Antibody Fv variants against TusB from Sodalis glossinidius

Target sequence, TusB: MLYTLSRSPYACDLAALLRIAQHGDDLLLLSDGVIAGLTGSPAACALGASPLTLHALENDIVARGLSAHLSPNIAIISYTDFVRLTEKQPQQMAW

Starting Fv sequence, heavy and light chains: VH: QVQLVQSGAEVKKPGASVKVSCKASGYTFTIYLLHWVRQAPGQGLEWMGYIFPEAGFTKYAQNFQDRVTMTRDTSISTAYMELSRLRSDDTAVYYCARLDLEGSDGGGSVYWGQGTTVTVSS VL: DIVMSQSPSSLSASVGDRVTITCKSSQSVLSKRFNKYLLAWYQQKPGKSPKLLIYWASNRESGVPDRFSGSGSGTDFTLTISSLQPEDFATYYCQQAYENYTFGQGTKLEIK

A model of the two together, with the target as the first chain:
Amino acid sequence: MLYTLSRSPYACDLAALLRIAQHGDDLLLLSDGVIAGLTGSPAACALGASPLTLHALENDIVARGLSAHLSPNIAIISYTDFVRLTEKQPQQMAW
Amino acid sequence: QVQLVQSGAEVKKPGASVKVSCKASGYTFTIYLLHWVRQAPGQGLEWMGYIFPEAGFTKYAQNFQDRVTMTRDTSISTAYMELSRLRSDDTAVYYCARLDLEGSDGGGSVYWGQGTTVTVSS
Amino acid sequence: DIVMSQSPSSLSASVGDRVTITCKSSQSVLSKRFNKYLLAWYQQKPGKSPKLLIYWASNRESGVPDRFSGSGSGTDFTLTISSLQPEDFATYYCQQAYENYTFGQGTKLEIK
Repeated sequence: MLYTLSRSPYACDLAALLRIAQHGDDLLLLSDGVIAGLTGSPAACALGASPLTLHALENDIVARGLSAHLSPNIAIISYTDFVRLTEKQPQQMAW
Repeated sequence: QVQLVQSGAEVKKPGASVKVSCKASGYTFTIYLLHWVRQAPGQGLEWMGYIFPEAGFTKYAQNFQDRVTMTRDTSISTAYMELSRLRSDDTAVYYCARLDLEGSDGGGSVYWGQGTTVTVSS
Repeated sequence: DIVMSQSPSSLSASVGDRVTITCKSSQSVLSKRFNKYLLAWYQQKPGKSPKLLIYWASNRESGVPDRFSGSGSGTDFTLTISSLQPEDFATYYCQQAYENYTFGQGTKLEIK
């Protein structure tokens, strides 16, 4: 499963996502959702403890001034990489 | 039109505390870091710390760690910086700022409040 | 915290001069993940808030004149003003954003 998070992790039910997440699932942080990757934040700690493989869109990180603040266990990906991720995981859910 | 509007000047005695407010408008307050920077008369800029308003997550400069508290009220888009156990060398202009050092073409930018003068005198 | 050391502390120059201001960090400010030096330069005039000139060590902020340029790598960075204009007399600061957001002590540029 590919999950996408495009809004604040503090404005949605992140705990529900973490309960259903399985090894082999991908989570993409994009738009405002990239704030879930802030190093040392509650959301980044919770995601880092999950079985999810974590990704964030580079352009959305840069647009918010977060280049120095992204948790090291989150892969930074291009839009081209995002397209490849959707091919790998044909089932997707916007969280 | 991003604006950061700070509370007015303060005069304090040594040992007191000061709490400066910074009201944000023209952008989504919760999703950008907000920094506090001070400048003593005739001196350079000194970074004090930041708050990430959505989570209330803070990071402080080492020499302020024991005396500074940064908070926010997201319902009124306002950040606060409180400095305790004031000394005469805390006399400075205190700024809130967005310091998104990725350039305006990348969607980030730099914005400063007007500054708040805090005078600490016996 | 990362210490930022600027030199010189002050400088007198004439309109049309080439000016170089240096900044040295106590450790690397390279983000390897983004392949960027997280180093900025600001201009501040008396009674005004600082204005961003350069980010990522060498990228000019939008609206900043071409005479301003930044360079450097590792721990050593420079701001160059290729031909001083009357409006360039100000104090200049470097700042790292790699770990905390420490500023250099400033360089005051005065007209001769």

The site on TusB combined the stretch from I61 to I76, the residues from D32 to G40, and a loop carrying S8 and Y10. Binder residues are marked heavy or light, unmarked residues belong to the target, and numbering is sequential along each chain. All structures and binding outcomes were predicted in silico, and none was measured. Each candidate was compared with its parent, the best design up to that point.

The first candidate combined heavy A55G, heavy S109P and light R33H. Its predicted grip on the target loosened sharply. In the parent, heavy A55 rested on Y10, heavy S109 had no steady contact, and light R33 hydrogen-bonded to the backbone of L70, S71 and I74. The variant could not be placed reliably. Histidine probably lacked arginine's reach, though the other changes may have contributed.

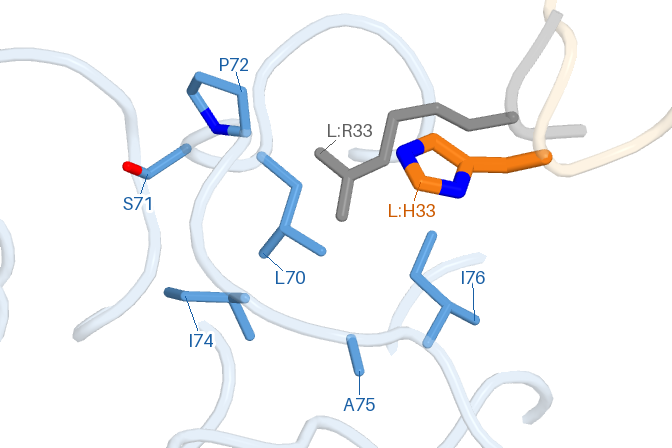
Light R33H beside L70, S71, I74 and I76, with the old side chain in gray, the new one in orange and target residues in blue. The close-ups each come from a single predicted structure, whose polar contacts are dashed; the discussion ignores those that don't recur across predictions.

According to the prediction, heavy Y32E, heavy L33Y and light F34H made the binder worse at holding the target. The Fv sat differently. Heavy E32 traded packing on R64 for a hydrogen bond to H69, while heavy Y33 stayed against H69 and bonded to the T39 backbone. Light H34 lost the phenylalanine's contacts with E58, I61, V62, S67 and I76, which may have outweighed the new bonds.

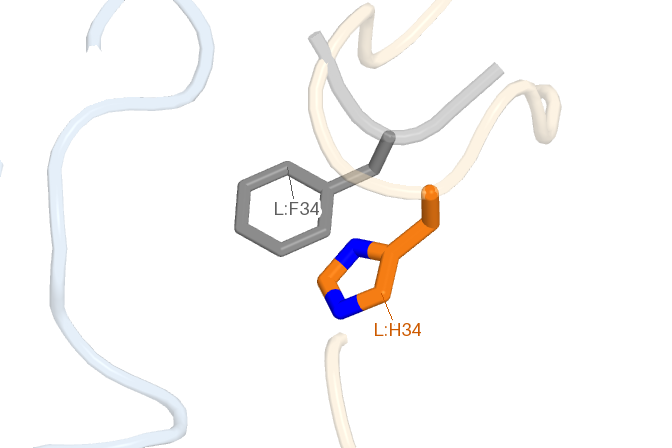
Light F34H, with the parent overlaid on the new pose and no target residue near enough to draw.

With heavy Y32E and heavy G107M introduced, the computed verdict for binding was severe impairment. Heavy Y32 had leaned on R64, whereas heavy G107 had made no lasting contact. No dependable complex emerged, so the contacts could not show which change was responsible.

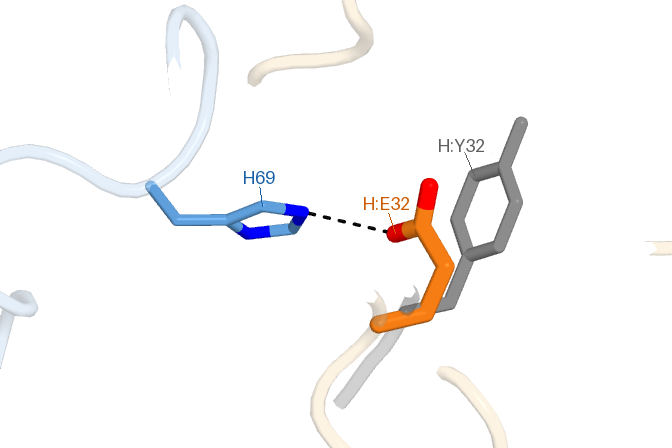
Heavy Y32E near H69, with the parent overlaid on the new pose.

Grafting heavy F57Y and light S31H onto the parent improved its predicted grip. Heavy Y57 kept the ring's contact with G40 and also reached S41. Where serine had only grazed S67, light H31 hydrogen-bonded to its backbone and lay against A68. Heavy E102 also gained a bond to the L66 backbone. Both larger side chains plausibly closed small gaps, and the pair was carried forward.

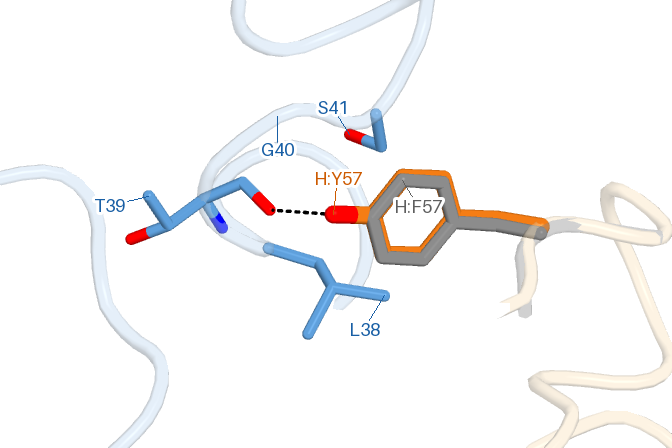
Heavy F57Y beside L38, T39, G40 and S41.

The modelled grip of the variant with heavy I31S, heavy E54D and light F34Y loosened greatly. In the parent, heavy I31 touched I35, heavy E54 hydrogen-bonded to S8, and light F34 lay against E58, I61, S67 and I76. A shorter acid might have fallen short of S8, but without a trustworthy pose this remained conjecture.

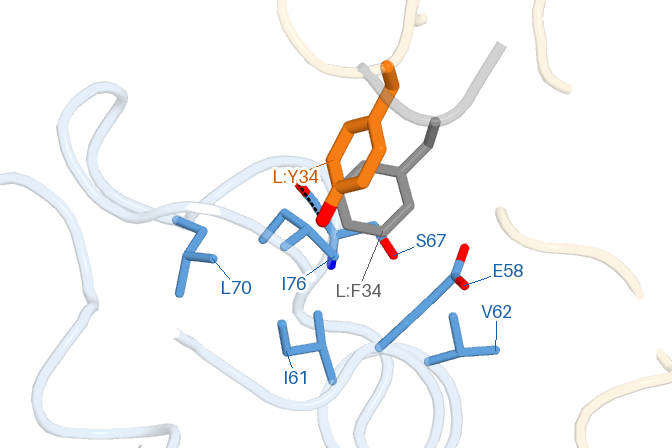
Light F34Y among E58, I61, V62, S67, L70 and I76.

Heavy I31S with heavy E102D was predicted to make the binder worse at holding TusB. Heavy S31 exchanged packing on I35 for a hydrogen bond to D32. Heavy D102 still bonded to the S67 side chain but lost the glutamate's bonds to the backbone of G65, L66 and S67. Light R33 also lost its bond to L70. Aspartate, one methylene shorter, seemed a poorer fit for this backbone turn.

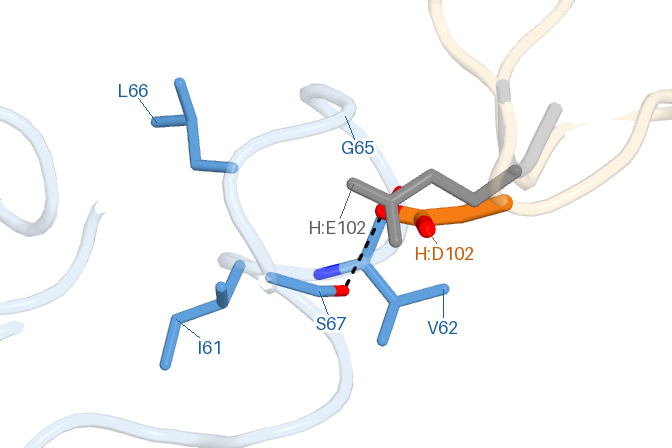
Heavy E102D beside I61, V62, G65, L66 and S67.

When heavy I31S, heavy E102D and light F34L were introduced together, the predicted verdict was impairment. Heavy S31 again left I35 for D32, and light L34 retained only S67 from the phenylalanine's contacts. This time heavy D102 kept the bonds to the L66 and S67 backbone, losing the one to G65. Aspartate could therefore reach the turn, and lost backbone bonds were at most a partial explanation.

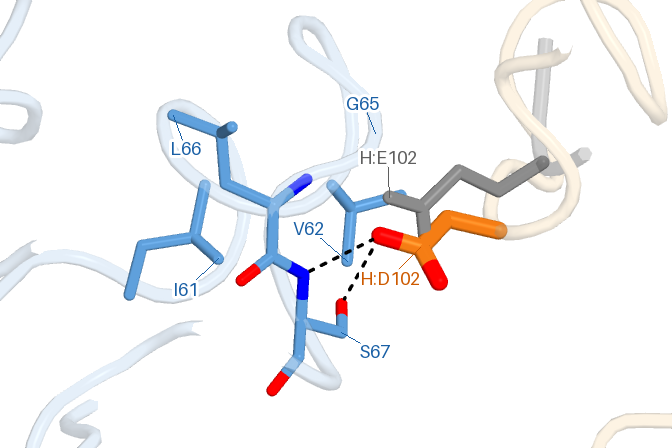
Heavy E102D with V62 and the target segment from G65 to S67.

Adding heavy I31S, heavy E102L and light H31Y to the parent greatly loosened its computed grip. No reliable arrangement was found. Heavy I31 had packed on I35, and both heavy E102 and light H31 had bonded to the S67 backbone. A leucine side chain cannot hydrogen-bond, and tyrosine is bulkier than histidine, so the polar contacts around S67 may have suffered from both sides.

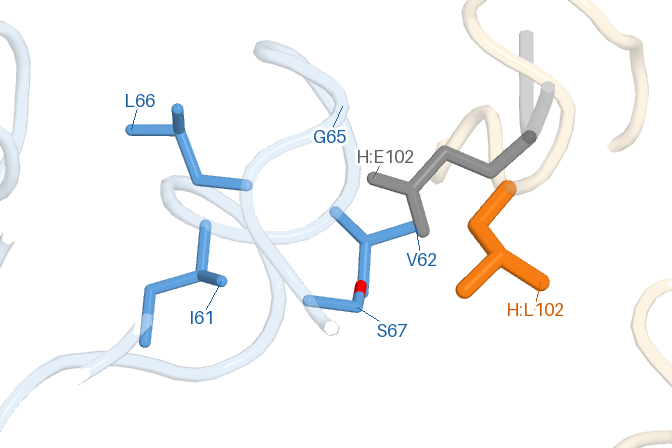
Heavy E102L beside I61, V62, G65, L66 and S67.

The predicted grip of the candidate carrying heavy A55G, heavy E102D and light F34L loosened. Heavy G55 gave up Y10, and heavy D102 lost the backbone bonds while holding V62 and the S67 side chain. Light L34 kept E58, S67 and I76 but not I61. Heavy E102D had now appeared in several weaker combinations, which cast suspicion on it without isolating it.

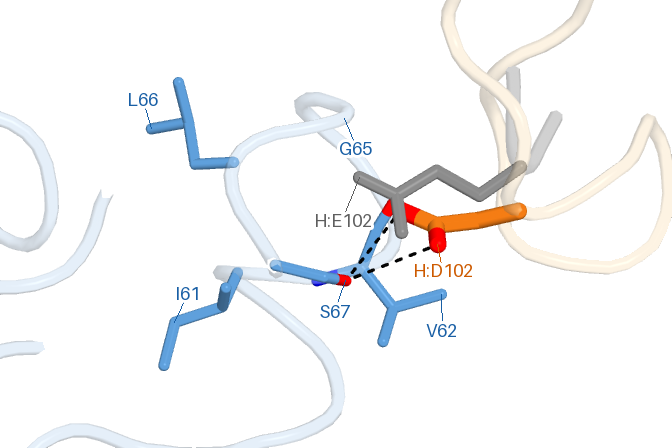
Heavy E102D shown with target residues including V62, L66 and S67.

According to the model, heavy Y32H, heavy A55G and heavy D100P made the binder better at holding the target. The contacts did not explain the gain. Heavy H32 packed on R64 as tyrosine had, heavy G55 merely brushed Y10, and heavy P100 skimmed G65 where aspartate had skimmed R64 and G65. Proline may have steadied the CDR-H3 loop by restricting its backbone. This candidate became the parent.

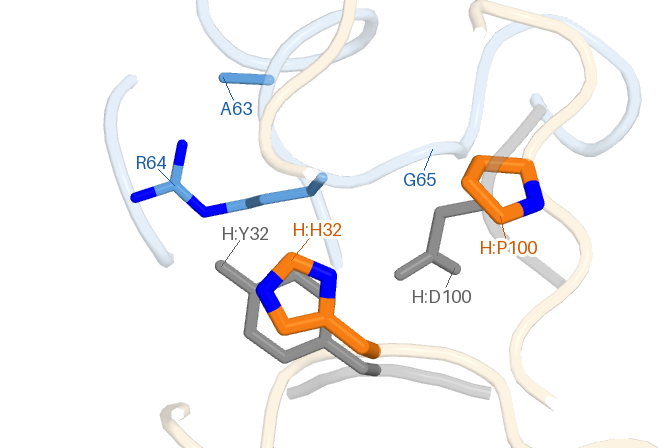
Heavy Y32H and heavy D100P near A63, R64 and G65.

For heavy I31R, light R33Y and light F34M, the computed verdict was weaker binding. Heavy R31 turned packing on D32 into a salt bridge but brought its positive charge close to R64. Light Y33 lay on A75 and I76 without arginine's bonds to the L70, S71 and I74 backbone, and light M34 lost I76. Light Y101 also lost its bond to H69. The salt bridge apparently did not cover these costs.

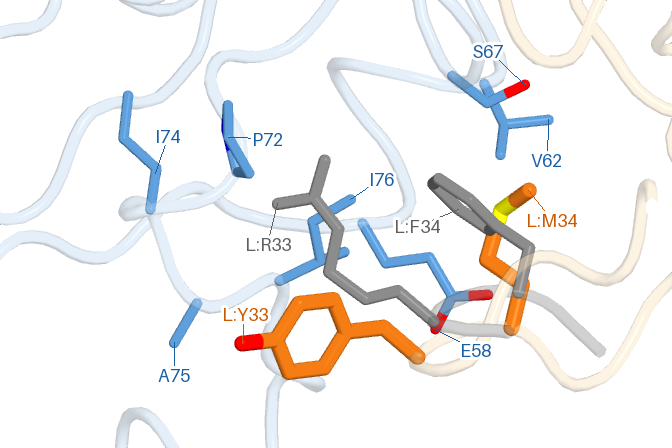
Light R33Y and light F34M with E58, S67, P72, I74, A75 and I76.

Grafting on heavy I31S, heavy E102D and heavy G103L loosened the predicted grip drastically. Heavy I31 had touched D32, heavy E102 had bonded to L66 and S67, and heavy G103 had lacked a steady partner. The variant's placement was uncertain. Shortening the acid while replacing its flexible glycine neighbor could have distorted CDR-H3.

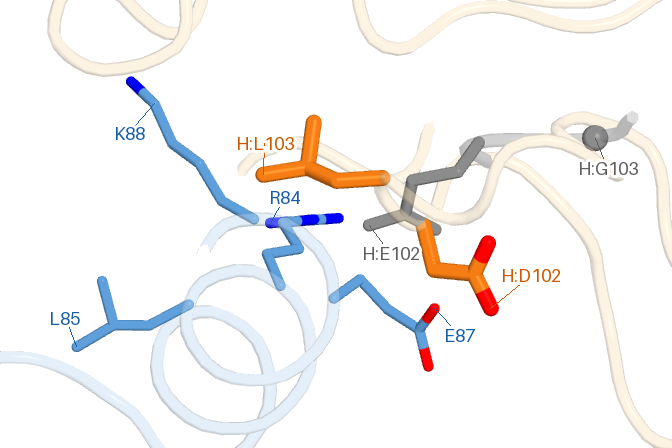
Heavy E102D and heavy G103L with R84, L85, E87 and K88, the parent overlaid on the new pose.

With heavy E54D and light R33Y, the modelled grip became far looser. Both changes altered hydrogen-bonding residues, heavy E54 at S8 and light R33 at the L70, S71 and I74 backbone. No credible pose remained to inspect, but disturbing separate anchors at once was a plausible cause.

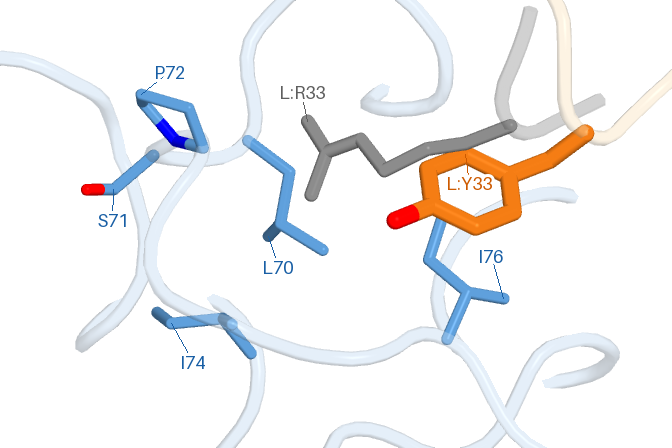
Light R33Y beside L70, S71, P72, I74 and I76.

Heavy I31S, heavy F52L and light F34L were predicted to make the binder far better at holding TusB. Heavy position 31 shifted from D32 to R64, heavy L52 kept I35 and L38, and light L34 kept S67 while exchanging E58 and I76 for A68. Nearby, heavy H32 gained a bond to the A63 backbone, heavy L33 reached L38, and light R33 added a bond to the P72 backbone. Smaller side chains may have let these neighbors settle closer.

All three changes were carried forward. Heavy I31S and light F34L had earlier fared worse alongside heavy E102D, but on a different parent, so the gain could not be assigned to heavy F52L alone.

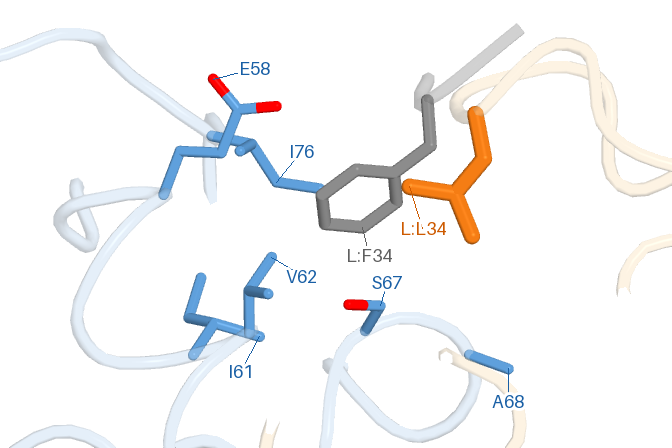
Light F34L among E58, I61, V62, S67, A68 and I76.

Once heavy Y50I, heavy L101V and light L38F were introduced, the predicted verdict was impairment. Both heavy positions had made only glancing contact, and heavy V101 now made none steadily. Light F38 sat on S67, whereas leucine had sat on A68. CDR-H1 gained contacts with D32 and the R64 backbone but lost others, including those to A63 and L38, suggesting a less favorable seating.

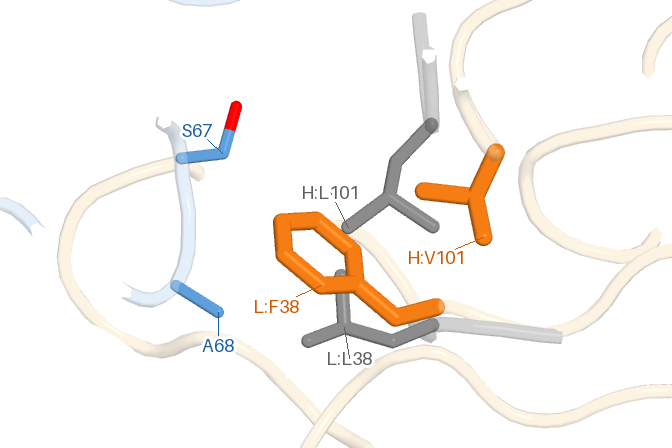
Light L38F and heavy L101V near S67 and A68, with the parent overlaid on the new pose.

Placing heavy S31Q, heavy L101V and light L38M on the parent left its computed grip about the same. Heavy Q31 added D32 to the contact with R64, heavy V101 stayed peripheral, and light M38 eased away from A68. The bonds from heavy H32 to A63 and from light R33 to P72 disappeared. Gains and losses may have balanced, and the parent was retained.

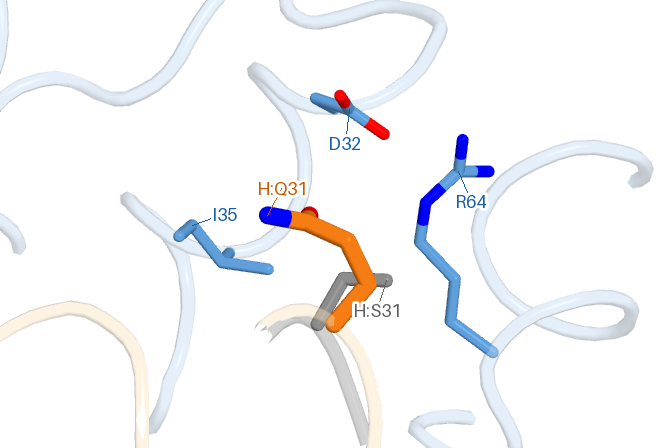
Heavy S31Q beside D32, I35 and R64.

The predicted grip of the heavy Y50Q, heavy E54K and heavy G107E variant loosened severely. Heavy Y50 had been marginal, but heavy E54 had bonded to S8, and heavy G107 had formed a backbone-to-backbone bond with V62. The complex could not be modelled with confidence. Reversing the charge near S8 or crowding the close approach to V62 could each have contributed.

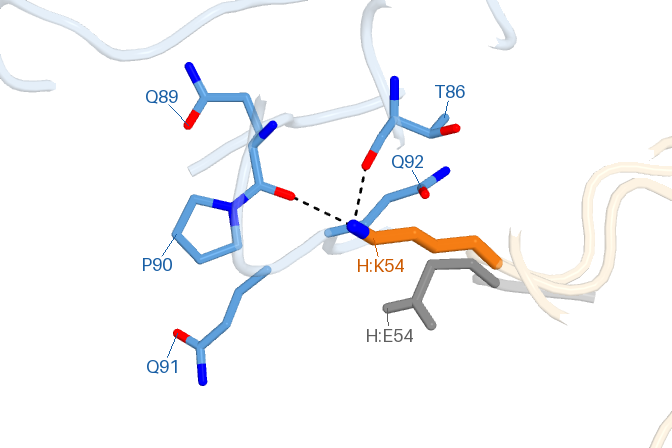
Heavy E54K with T86, Q89, P90, Q91 and Q92, the parent overlaid on the new pose.

The best design overall carried heavy I31S, Y32H, F52L, A55G, F57Y and D100P, together with light S31H and F34L. It was predicted to bind far better than the start, with a confidently modelled interface.

Final sequence: VH: QVQLVQSGAEVKKPGASVKVSCKASGYTFTSHLLHWVRQAPGQGLEWMGYILPEGGYTKYAQNFQDRVTMTRDTSISTAYMELSRLRSDDTAVYYCARLPLEGSDGGGSVYWGQGTTVTVSS VL: DIVMSQSPSSLSASVGDRVTITCKSSQSVLHKRLNKYLLAWYQQKPGKSPKLLIYWASNRESGVPDRFSGSGSGTDFTLTISSLQPEDFATYYCQQAYENYTFGQGTKLEIK

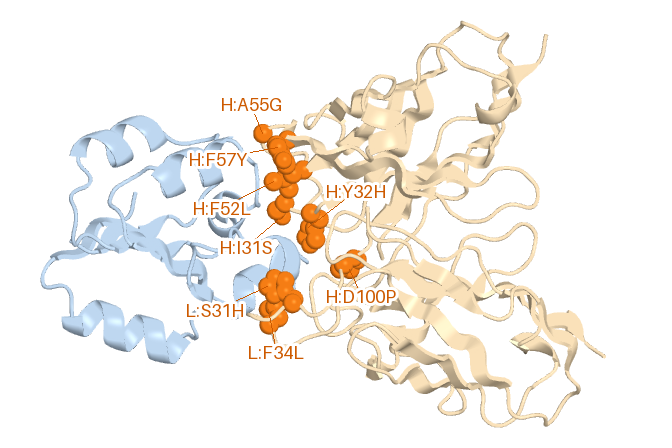
The whole final complex, with TusB in pale blue, the Fv in pale orange and side chains that differ from the start as orange spheres.

The predictions favored long polar side chains at the anchors: arginine at light 33 for the backbone of L70, S71, P72 and I74, glutamate at heavy 102 for L66 and S67, and glutamate at heavy 54 for S8. Around them, they favored moderately sized hydrophobic residues, with heavy L33 and heavy L52 covering I35, L38 and L66, and light L34 and light L38 meeting A68. Polar rings completed the interface: heavy H32 at A63 and R64, heavy Y57 at G40 and S41, light H31 at A68, and light Y101 at H69. Heavy 31 accommodated serine or glutamine.

The predictions disfavored combinations that shortened or replaced either glutamate, put a ring at light 33, placed glutamate at heavy 32, or added bulk at heavy G103 or heavy G107. Because every candidate carried several changes, these preferences were inferred from combinations, and those that recurred were the best supported.